Designing a minibinder against a predicted flavin-nucleotide-binding protein

The target is a predicted flavin-nucleotide-binding protein from Anaerococcus.

Target sequence: MSNKKNNDLIKAYKIIDNAQYGVLCLAKDNEAYGVPLSIVRVEDTLYFHTGQKGQKIEFINSNHHISITFVGEVEVPHLYDKNEIEEIINDPSNHGKFVNSVFTTSFESVIIIGEAIEVIDENKKIEIMRAICQKYTPDMMDYFDIPINRSLSITKTFKVDIRNLELRSKKVEI

Starting binder sequence: DFLDQFPFSEEEKERVRRTAAEAEAAARQFLADNGGSPSASVVPVFIRRLKISSSDGPVWRHFFQFITEDGPLEIELEEK

This is the structural model for those sequences.
């Protein structure tokens, strides 16, 4: 039994929470469709909303099994100046190290694999839409009743339980 | 099979089974240490798999959440 919270799960959730969008990845009859949209995490669940018509809905109705990708920091490292490079590459035995430390990208990302389940309960839909607006338009929450009164009946909301996720990272070795 | 209630593939179920017995044993030990019966049946209500992909290769962690008389309990184990 661990006495400490797992830092990797906390890191994965931080990547999700800090991202300005998630990429919803859908599949229908071997056809793939990826679309960035506003996705919010509340506890162990992801939520998003969409209109009642369109390609997203057609794909989800055909196949509820989806993935969502969040991207964190991305950086091409700048480890060496020009003179350091010339010294390193002068010895061909260093070429592997040079390639692996220069022609690479440091990154972090999270992939969630799960099922998109429509949330139909009106009170829960309102809570979901509130959470999305709070993350992406926090300065406008005094006006939240206007979009909700206008859009609630024509908006579909979905949840995805965070049960299967992958934290991917690569840092350049020194 | 209690794993049928979770949205895992058959390969994922097999991997979760490898840690599930250890998680149940840890949950029983926690209950015994807090006055519960060591023979009590414990079944997780939520399971999460986390894959960590890094330069040292992939590592999998399994998270098992239990509801006990003493409240919620989470057991975290590395897949072996």
């Amino acid at each position: 039994m661990s006495n400490k919270k797992n830092n990797d799960l906390i890191k994965a959730y931080k990547i999700i929470d800090n991202a300005q969008y998630g990429v919803l990845c859908l599949a229908k009859d071997n056809e793939a469709y990826g679309v960035p949209l506003s996705i919010v995490r509340v506890e162990d669940t992801l939520y998003f909303h969409t209109g009642q018509k369109g390609q997203k809905i057609e794909f989800i109705n055909s196949n509820h099994h989806i993935s969502i990708t969040f991207v964190g920091e991305v950086e091409v490292p700048h480890l060496y100046d020009k003179n350091e490079i010339e010294e390193i590459i002068n010895d061909p035995s260093n070429h592997g190290k040079f390639v692996n430390s220069v022609f690479t990208t440091s990154f972090e990302s999270v992939i969630i694999i799960g099922e998109a389940i429509e949330v139909i309960d009106e009170n829960k839909k309102i809570e979901i839409m509130r959470a999305i607006c709070q993350k992406y338009t926090p300065d406008m929450m005094d006006y939240f009743d206007i979009p909700i009164n206008r859009s609630l009946s024509i908006t579909k909301t979905f949840k995805v339980d965070i049960r299967n996720l992958e934290l991917r990272s690569k840092k350049v070795e020194i | 099979d209690f794993l049928d209630q979770f949205p895992f593939s058959e390969e994922e179920k097999e991997r979760v089974r490898r840690t599930a017995a250890e998680a149940e044993a840890a949950a029983r030990q926690f209950l015994a240490d807090n006055g519960g019966s060591p023979s009590a049946s414990v079944v997780p209500v939520f399971i999460r798999r986390l894959k960590i992909s890094s330069s040292d290769g992939p590592v999998w962690r399994h998270f098992f959440q239990f509801i006990t008389e003493d409240g919620p309990l989470e057991i975290e184990l590395e897949e072996k």

Nothing was measured in the laboratory; all structures and effects on binding are a model's predictions.

The first candidate makes the binder mutations F46W and F63H, and predicted binding is stronger. In the first strand, W46 lies against target R163 just as the phenylalanine did. In the second strand, H63 gives up the contacts F63 had with target N6 and L9. Meanwhile, binder loop residue F6 reaches target R163, and its neighbor P7 meets target I113 and G114. This added packing may explain the gain, though neither mutation can be credited alone. The candidate becomes the parent sequence, on which further mutations are made.

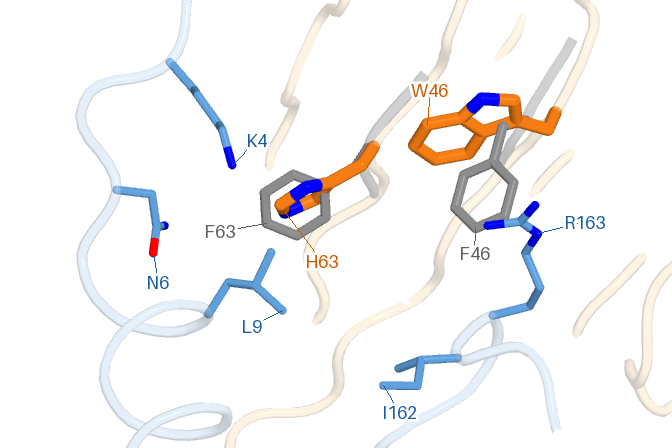
F46W and F63H near target N6, L9 and R163, with old side chains in gray, new ones in orange and target residues in blue. Here and below, any dashes link polar atoms that lie close in one sampled model; the discussion ignores those that don't recur across predictions.

R48V with E74R gives a predicted gain. In the first strand, R48 formed a salt bridge with target D44 but sat near the positive charge of target R163. V48 rests against target L9, I162 and R163, while R74, in the third strand, takes over the bridge to target D44. The pair plausibly removes a repulsion while preserving an attraction. Both mutations are kept.

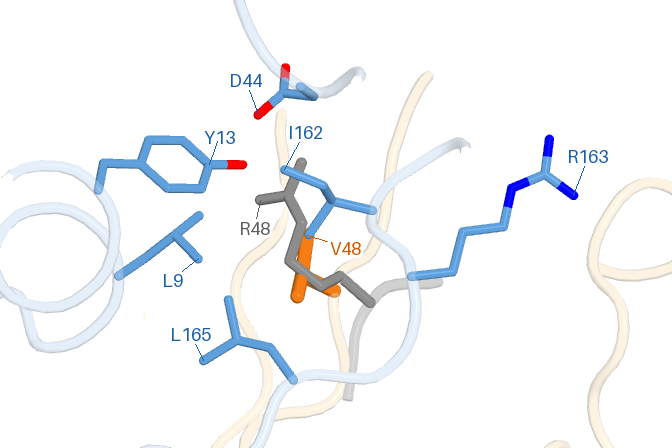
R48V among target L9, D44, I162 and R163.

R49F and L73M together are disfavored by the calculation. F49 keeps the backbone hydrogen bonds to target R163 and L165 and adds packing against target N164. In the third strand, however, M73 loses the leucine's contact with target M1, and binder R74 loses its backbone bond to that residue. A looser hold on the target's N-terminus may outweigh the new packing. The parent sequence stands.

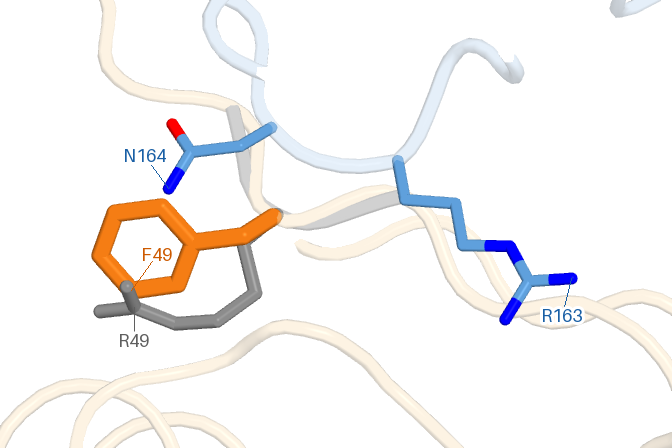
R49F beside target R163 and N164.

With W46E alone, the predicted effect is negative. The tryptophan covered target D44, D161 and R163 and hydrogen-bonded to the backbone of target I162. Glutamate makes a salt bridge with target R163, but forfeits that packing and brings its charge close to acidic target D44. A broad ring appears to suit this patch of mixed charges better, so the mutation is dropped.

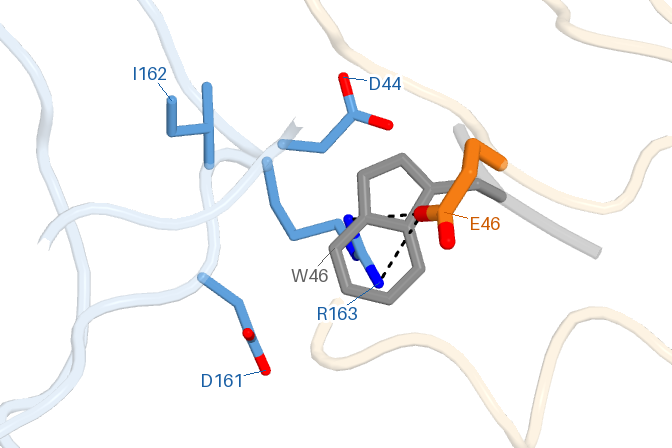
W46E with target D44, D161, I162 and R163.

F6L plus R61E leaves predicted binding about the same. L6 only grazes target R163, where F6 had packed. In the second strand, E61 replaces a salt bridge to target D8 with a contact between like charges, while binder L50 gains packing against that aspartate. The contacts do not explain why this costs so little. Neither mutation is adopted.

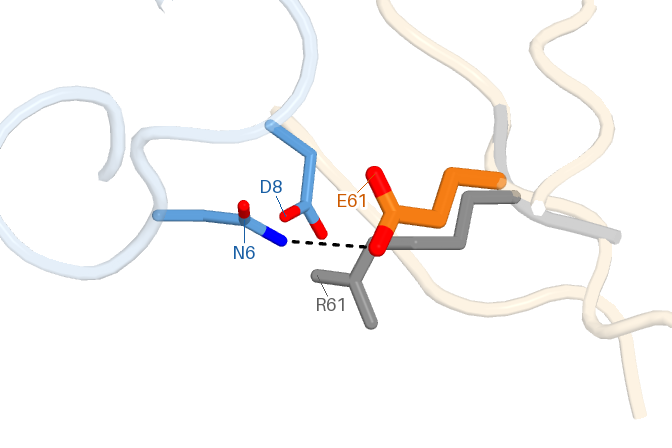
R61E near target N6 and D8.

A candidate combining F6Q, W46F and I47V is predicted to bind more tightly. Q6 still leans on target R163. The restored F46 covers target D44 and R163 but lacks the tryptophan's contact with target D161 and its hydrogen bond, and position 47 hardly meets the target before or after. No new contact accounts for the gain, and the result does not show that phenylalanine itself beats tryptophan. All three enter the parent sequence.

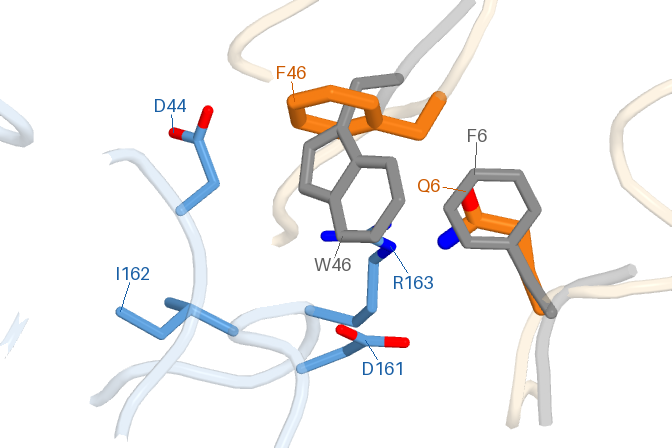
W46F and F6Q around target D44, D161, I162 and R163.

F46Y, V48S and H63F bring a large predicted loss. Y46 keeps the ring's packing and adds hydrogen bonds to the target backbone at D44 and I162, and F63 touches target L9 as H63 does in the parent sequence. The small, polar S48 loses the valine's contacts with target L9 and I162, and binder L50 also comes off target L9. Lost hydrophobic packing is a likely cause, although the serine is not tested alone. None is kept.

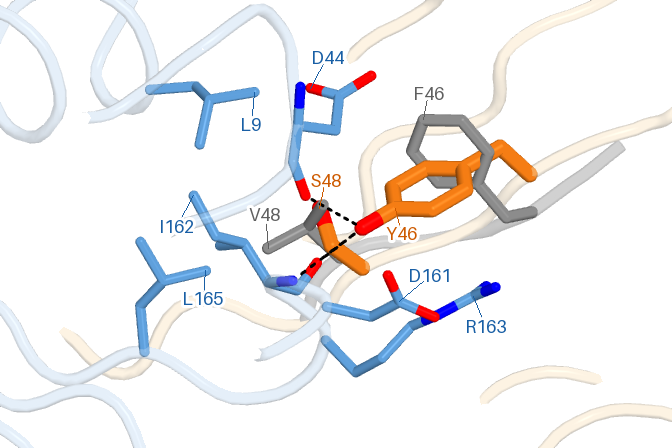
F46Y and V48S with target L9, D44, I162 and R163.

Next comes V47E, and predicted binding is weaker. The valine only brushed target R163, whereas E47 hydrogen-bonds to it through the backbone. Yet binder Q6, P7 and F8 all lose their packing against that arginine. New contacts from binder F2, Q5 and Q6 apparently do not make up for the disturbed loop. V47 stays.

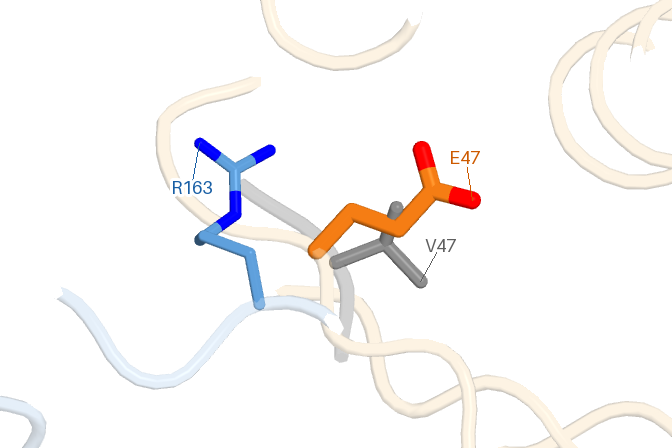
V47E next to target R163.

The calculation disfavors F46N paired with I75V. N46 offers a hydrogen bond to target R163 in place of the ring's packing across target D44 and R163. In the third strand, I75 had no stable contact and V75 scarcely reaches target N3. As with W46E, a polar interaction seems a poor substitute for an aromatic surface. The parent sequence is retained.

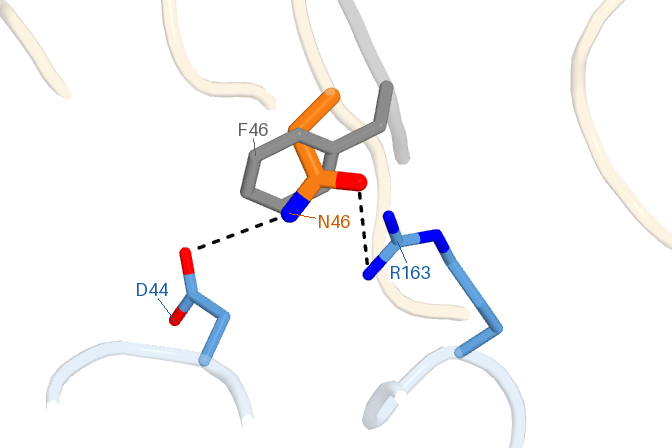
F46N beside target D44 and R163.

When F8L accompanies V47E, predicted binding is much weaker. F8 packed against target R163 and N164, but L8 only skims the latter, and E47 stays at the margin of the interface. Binder P7 and F46 also lose contact with target R163. Since V47E alone costs less, the ring at position 8 probably matters, perhaps by holding the loop in place. Both mutations are discarded.

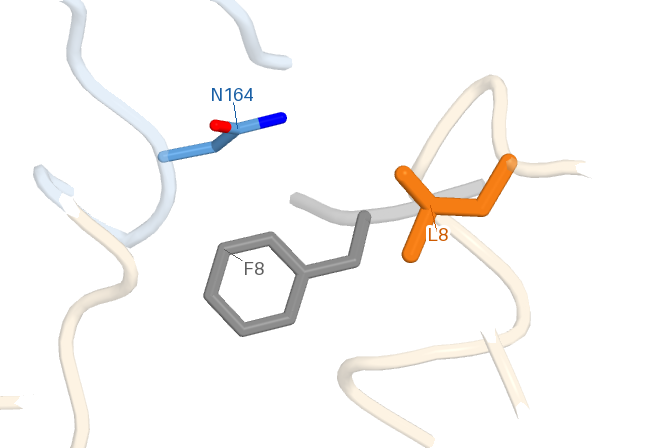
F8L near target N164, with the old binder laid onto the new pose.

For V47Y, V48Y and L50F, the predicted effect is strongly negative. In the parent sequence, V48 and L50 fit against a largely hydrophobic patch that includes target L9, I162 and L165. The model cannot place the mutant reliably, so its contacts cannot be interpreted. The rings may simply be too bulky here, and none is carried forward.

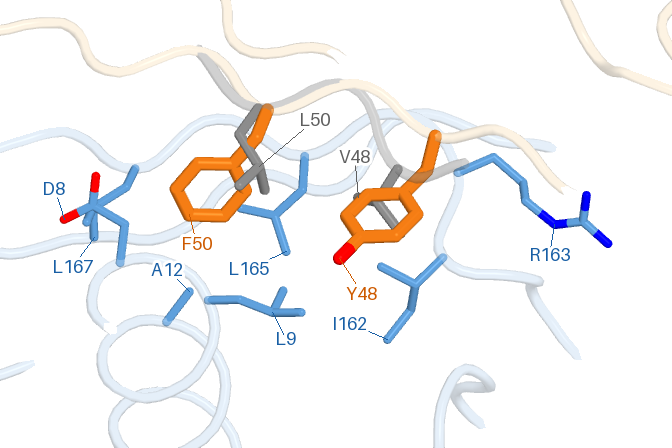
L50F and V48Y among target D8, L9, I162 and L165.

V48I on its own is essentially neutral in the calculation. Isoleucine keeps the contacts with target L9 and R163 and touches target D44 instead of I162, while contacts with target N7, D8 and L167 lapse elsewhere. The site seems to tolerate a slightly larger beta-branched side chain without benefiting from it. V48 remains.

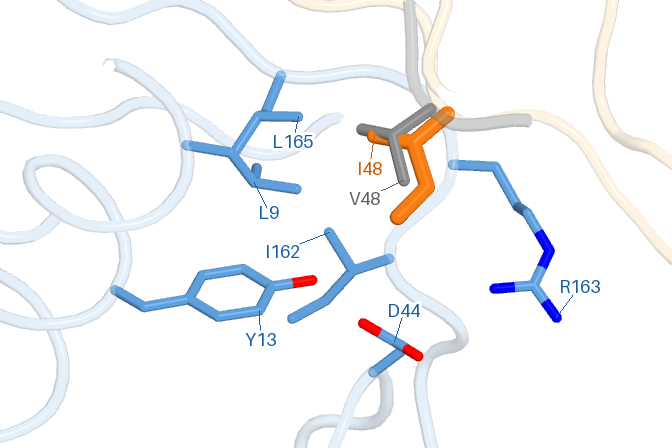
V48I with target L9, D44, I162 and R163.

F30L, in the binder's helix, is favored by the calculation. The phenylalanine touched only target S2. Leucine reaches both M1 and S2 of the target, and binder N34 now meets target M1 too, although binder Q6 and R61 lose some packing. The smaller side chain may let the target's N-terminus settle against the helix. L30 joins the parent sequence.

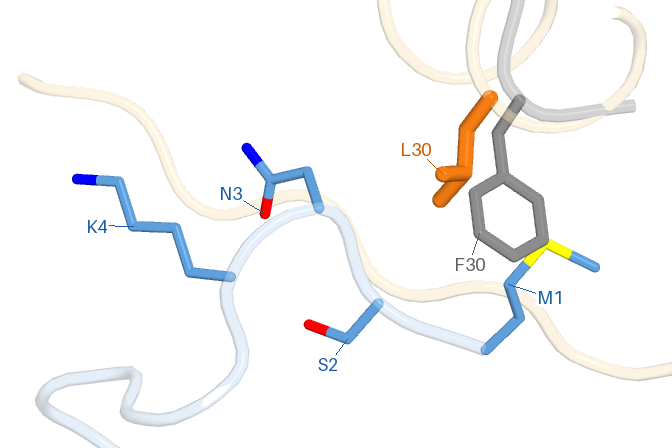
F30L alongside target M1, S2, N3 and K4.

The candidate carrying S54A and R74H is predicted to bind far more weakly. In a loop, A54 loses the serine's marginal contact with target S169. H74 preserves the backbone bonds to target M1 and N3 and adds contact with target S2, but the salt bridge to target D44 is gone. Histidine is shorter than arginine and mostly uncharged, which makes the missing bridge the likelier cause, though S54A cannot be excluded. Neither is kept.

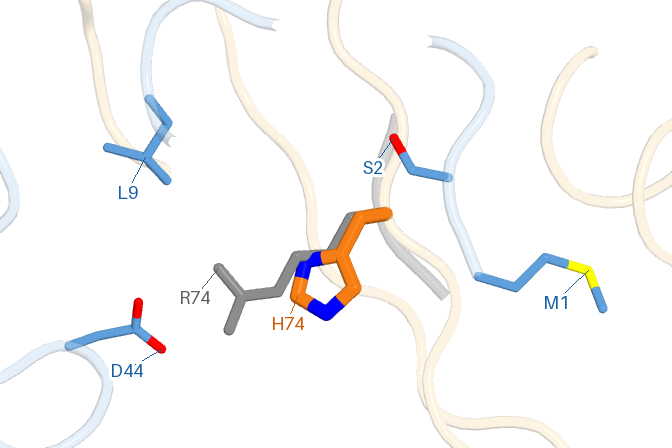
R74H with target M1, S2, L9 and D44.

Combining F8Y, H63K and P72Y produces a large predicted loss. Y8 keeps the packing against target R163 and N164 and adds a hydrogen bond to the arginine's backbone. K63 still touches target L9, and position 72 remains at the fringe of target M1. Binder L50 loses contact with target L165, but little else accounts for so large an effect. The parent sequence is unchanged.

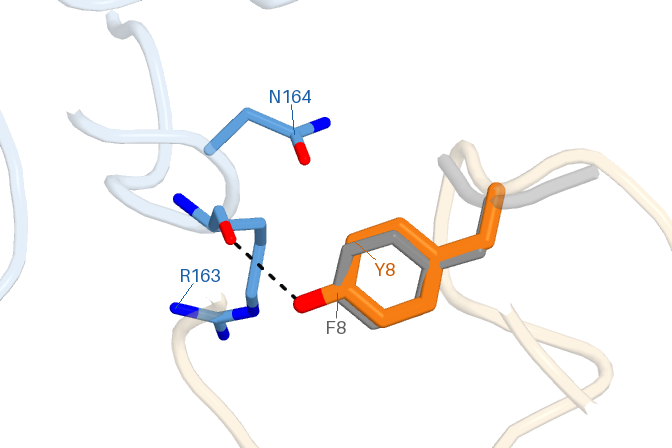
F8Y beside target R163 and N164.

V47L with V48M is strongly disfavored by the calculation. L47 is as peripheral as the valine was, and M48 meets the same target residues as V48: L9, I162 and R163. Farther away, binder E76 loses its contact with target N7 and its hydrogen bond to the backbone of target D8. Both mutations remove beta branching, which generally stabilizes strands, so the cause may lie in the strand's shape. Both valines stay.

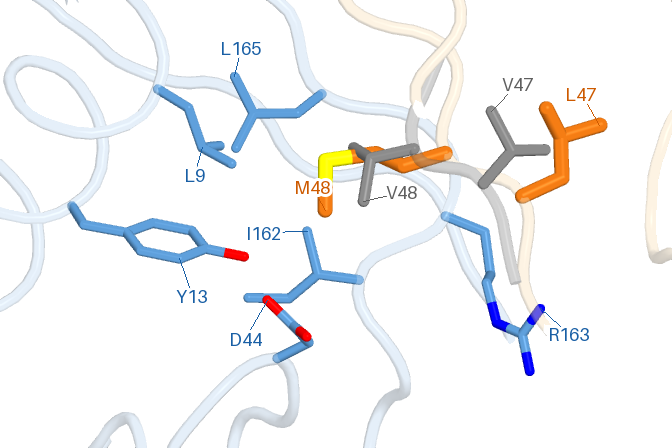
V48M and V47L near target L9, I162, R163 and L165.

The best design overall is the F30L candidate, which is predicted to bind far more tightly than the starting binder. It carries F6Q, F30L, I47V, R48V, F63H and E74R, with position 46 back at its original phenylalanine.

Final binder sequence: DFLDQQPFSEEEKERVRRTAAEAEAAARQLLADNGGSPSASVVPVFVVRLKISSSDGPVWRHHFQFITEDGPLRIELEEK

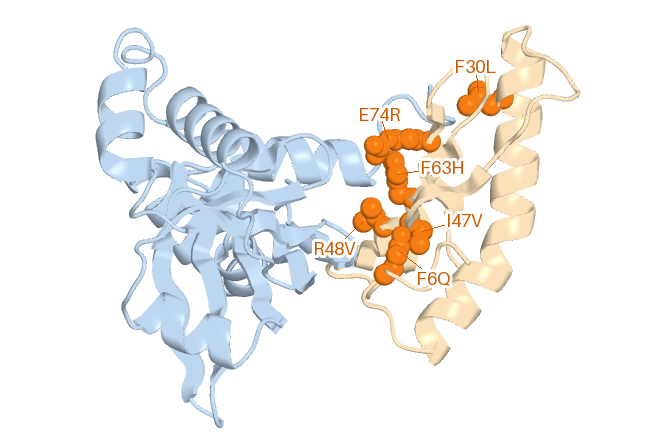
The final complex, with the target in pale blue, the binder in pale orange and side chains that differ from the start as orange spheres.

Against this target, the predictions favor a binder that pairs backbone to backbone in two places: binder R49, K51 and S53 along the target strand from R163 to S169, and binder R74 with target M1 and N3. Around that frame, they favor aromatic rings at binder positions 8 and 46 against target R163, and valine or isoleucine at 48, beside L50, against target L9. They also favor leucine at binder position 30 for the target's N-terminus and arginine at 74 to reach target D44.

The predictions disfavor small polar or acidic residues at binder position 46, glutamate at 47, and serine, methionine or added aromatic bulk at 48. The evidence on glutamate at 46 and 47, isoleucine at 48 and leucine at 30 comes from single mutations, while the other preferences are inferred from combinations. Above all, they argue against giving up snug packing around target R163 for an extra hydrogen bond or salt bridge.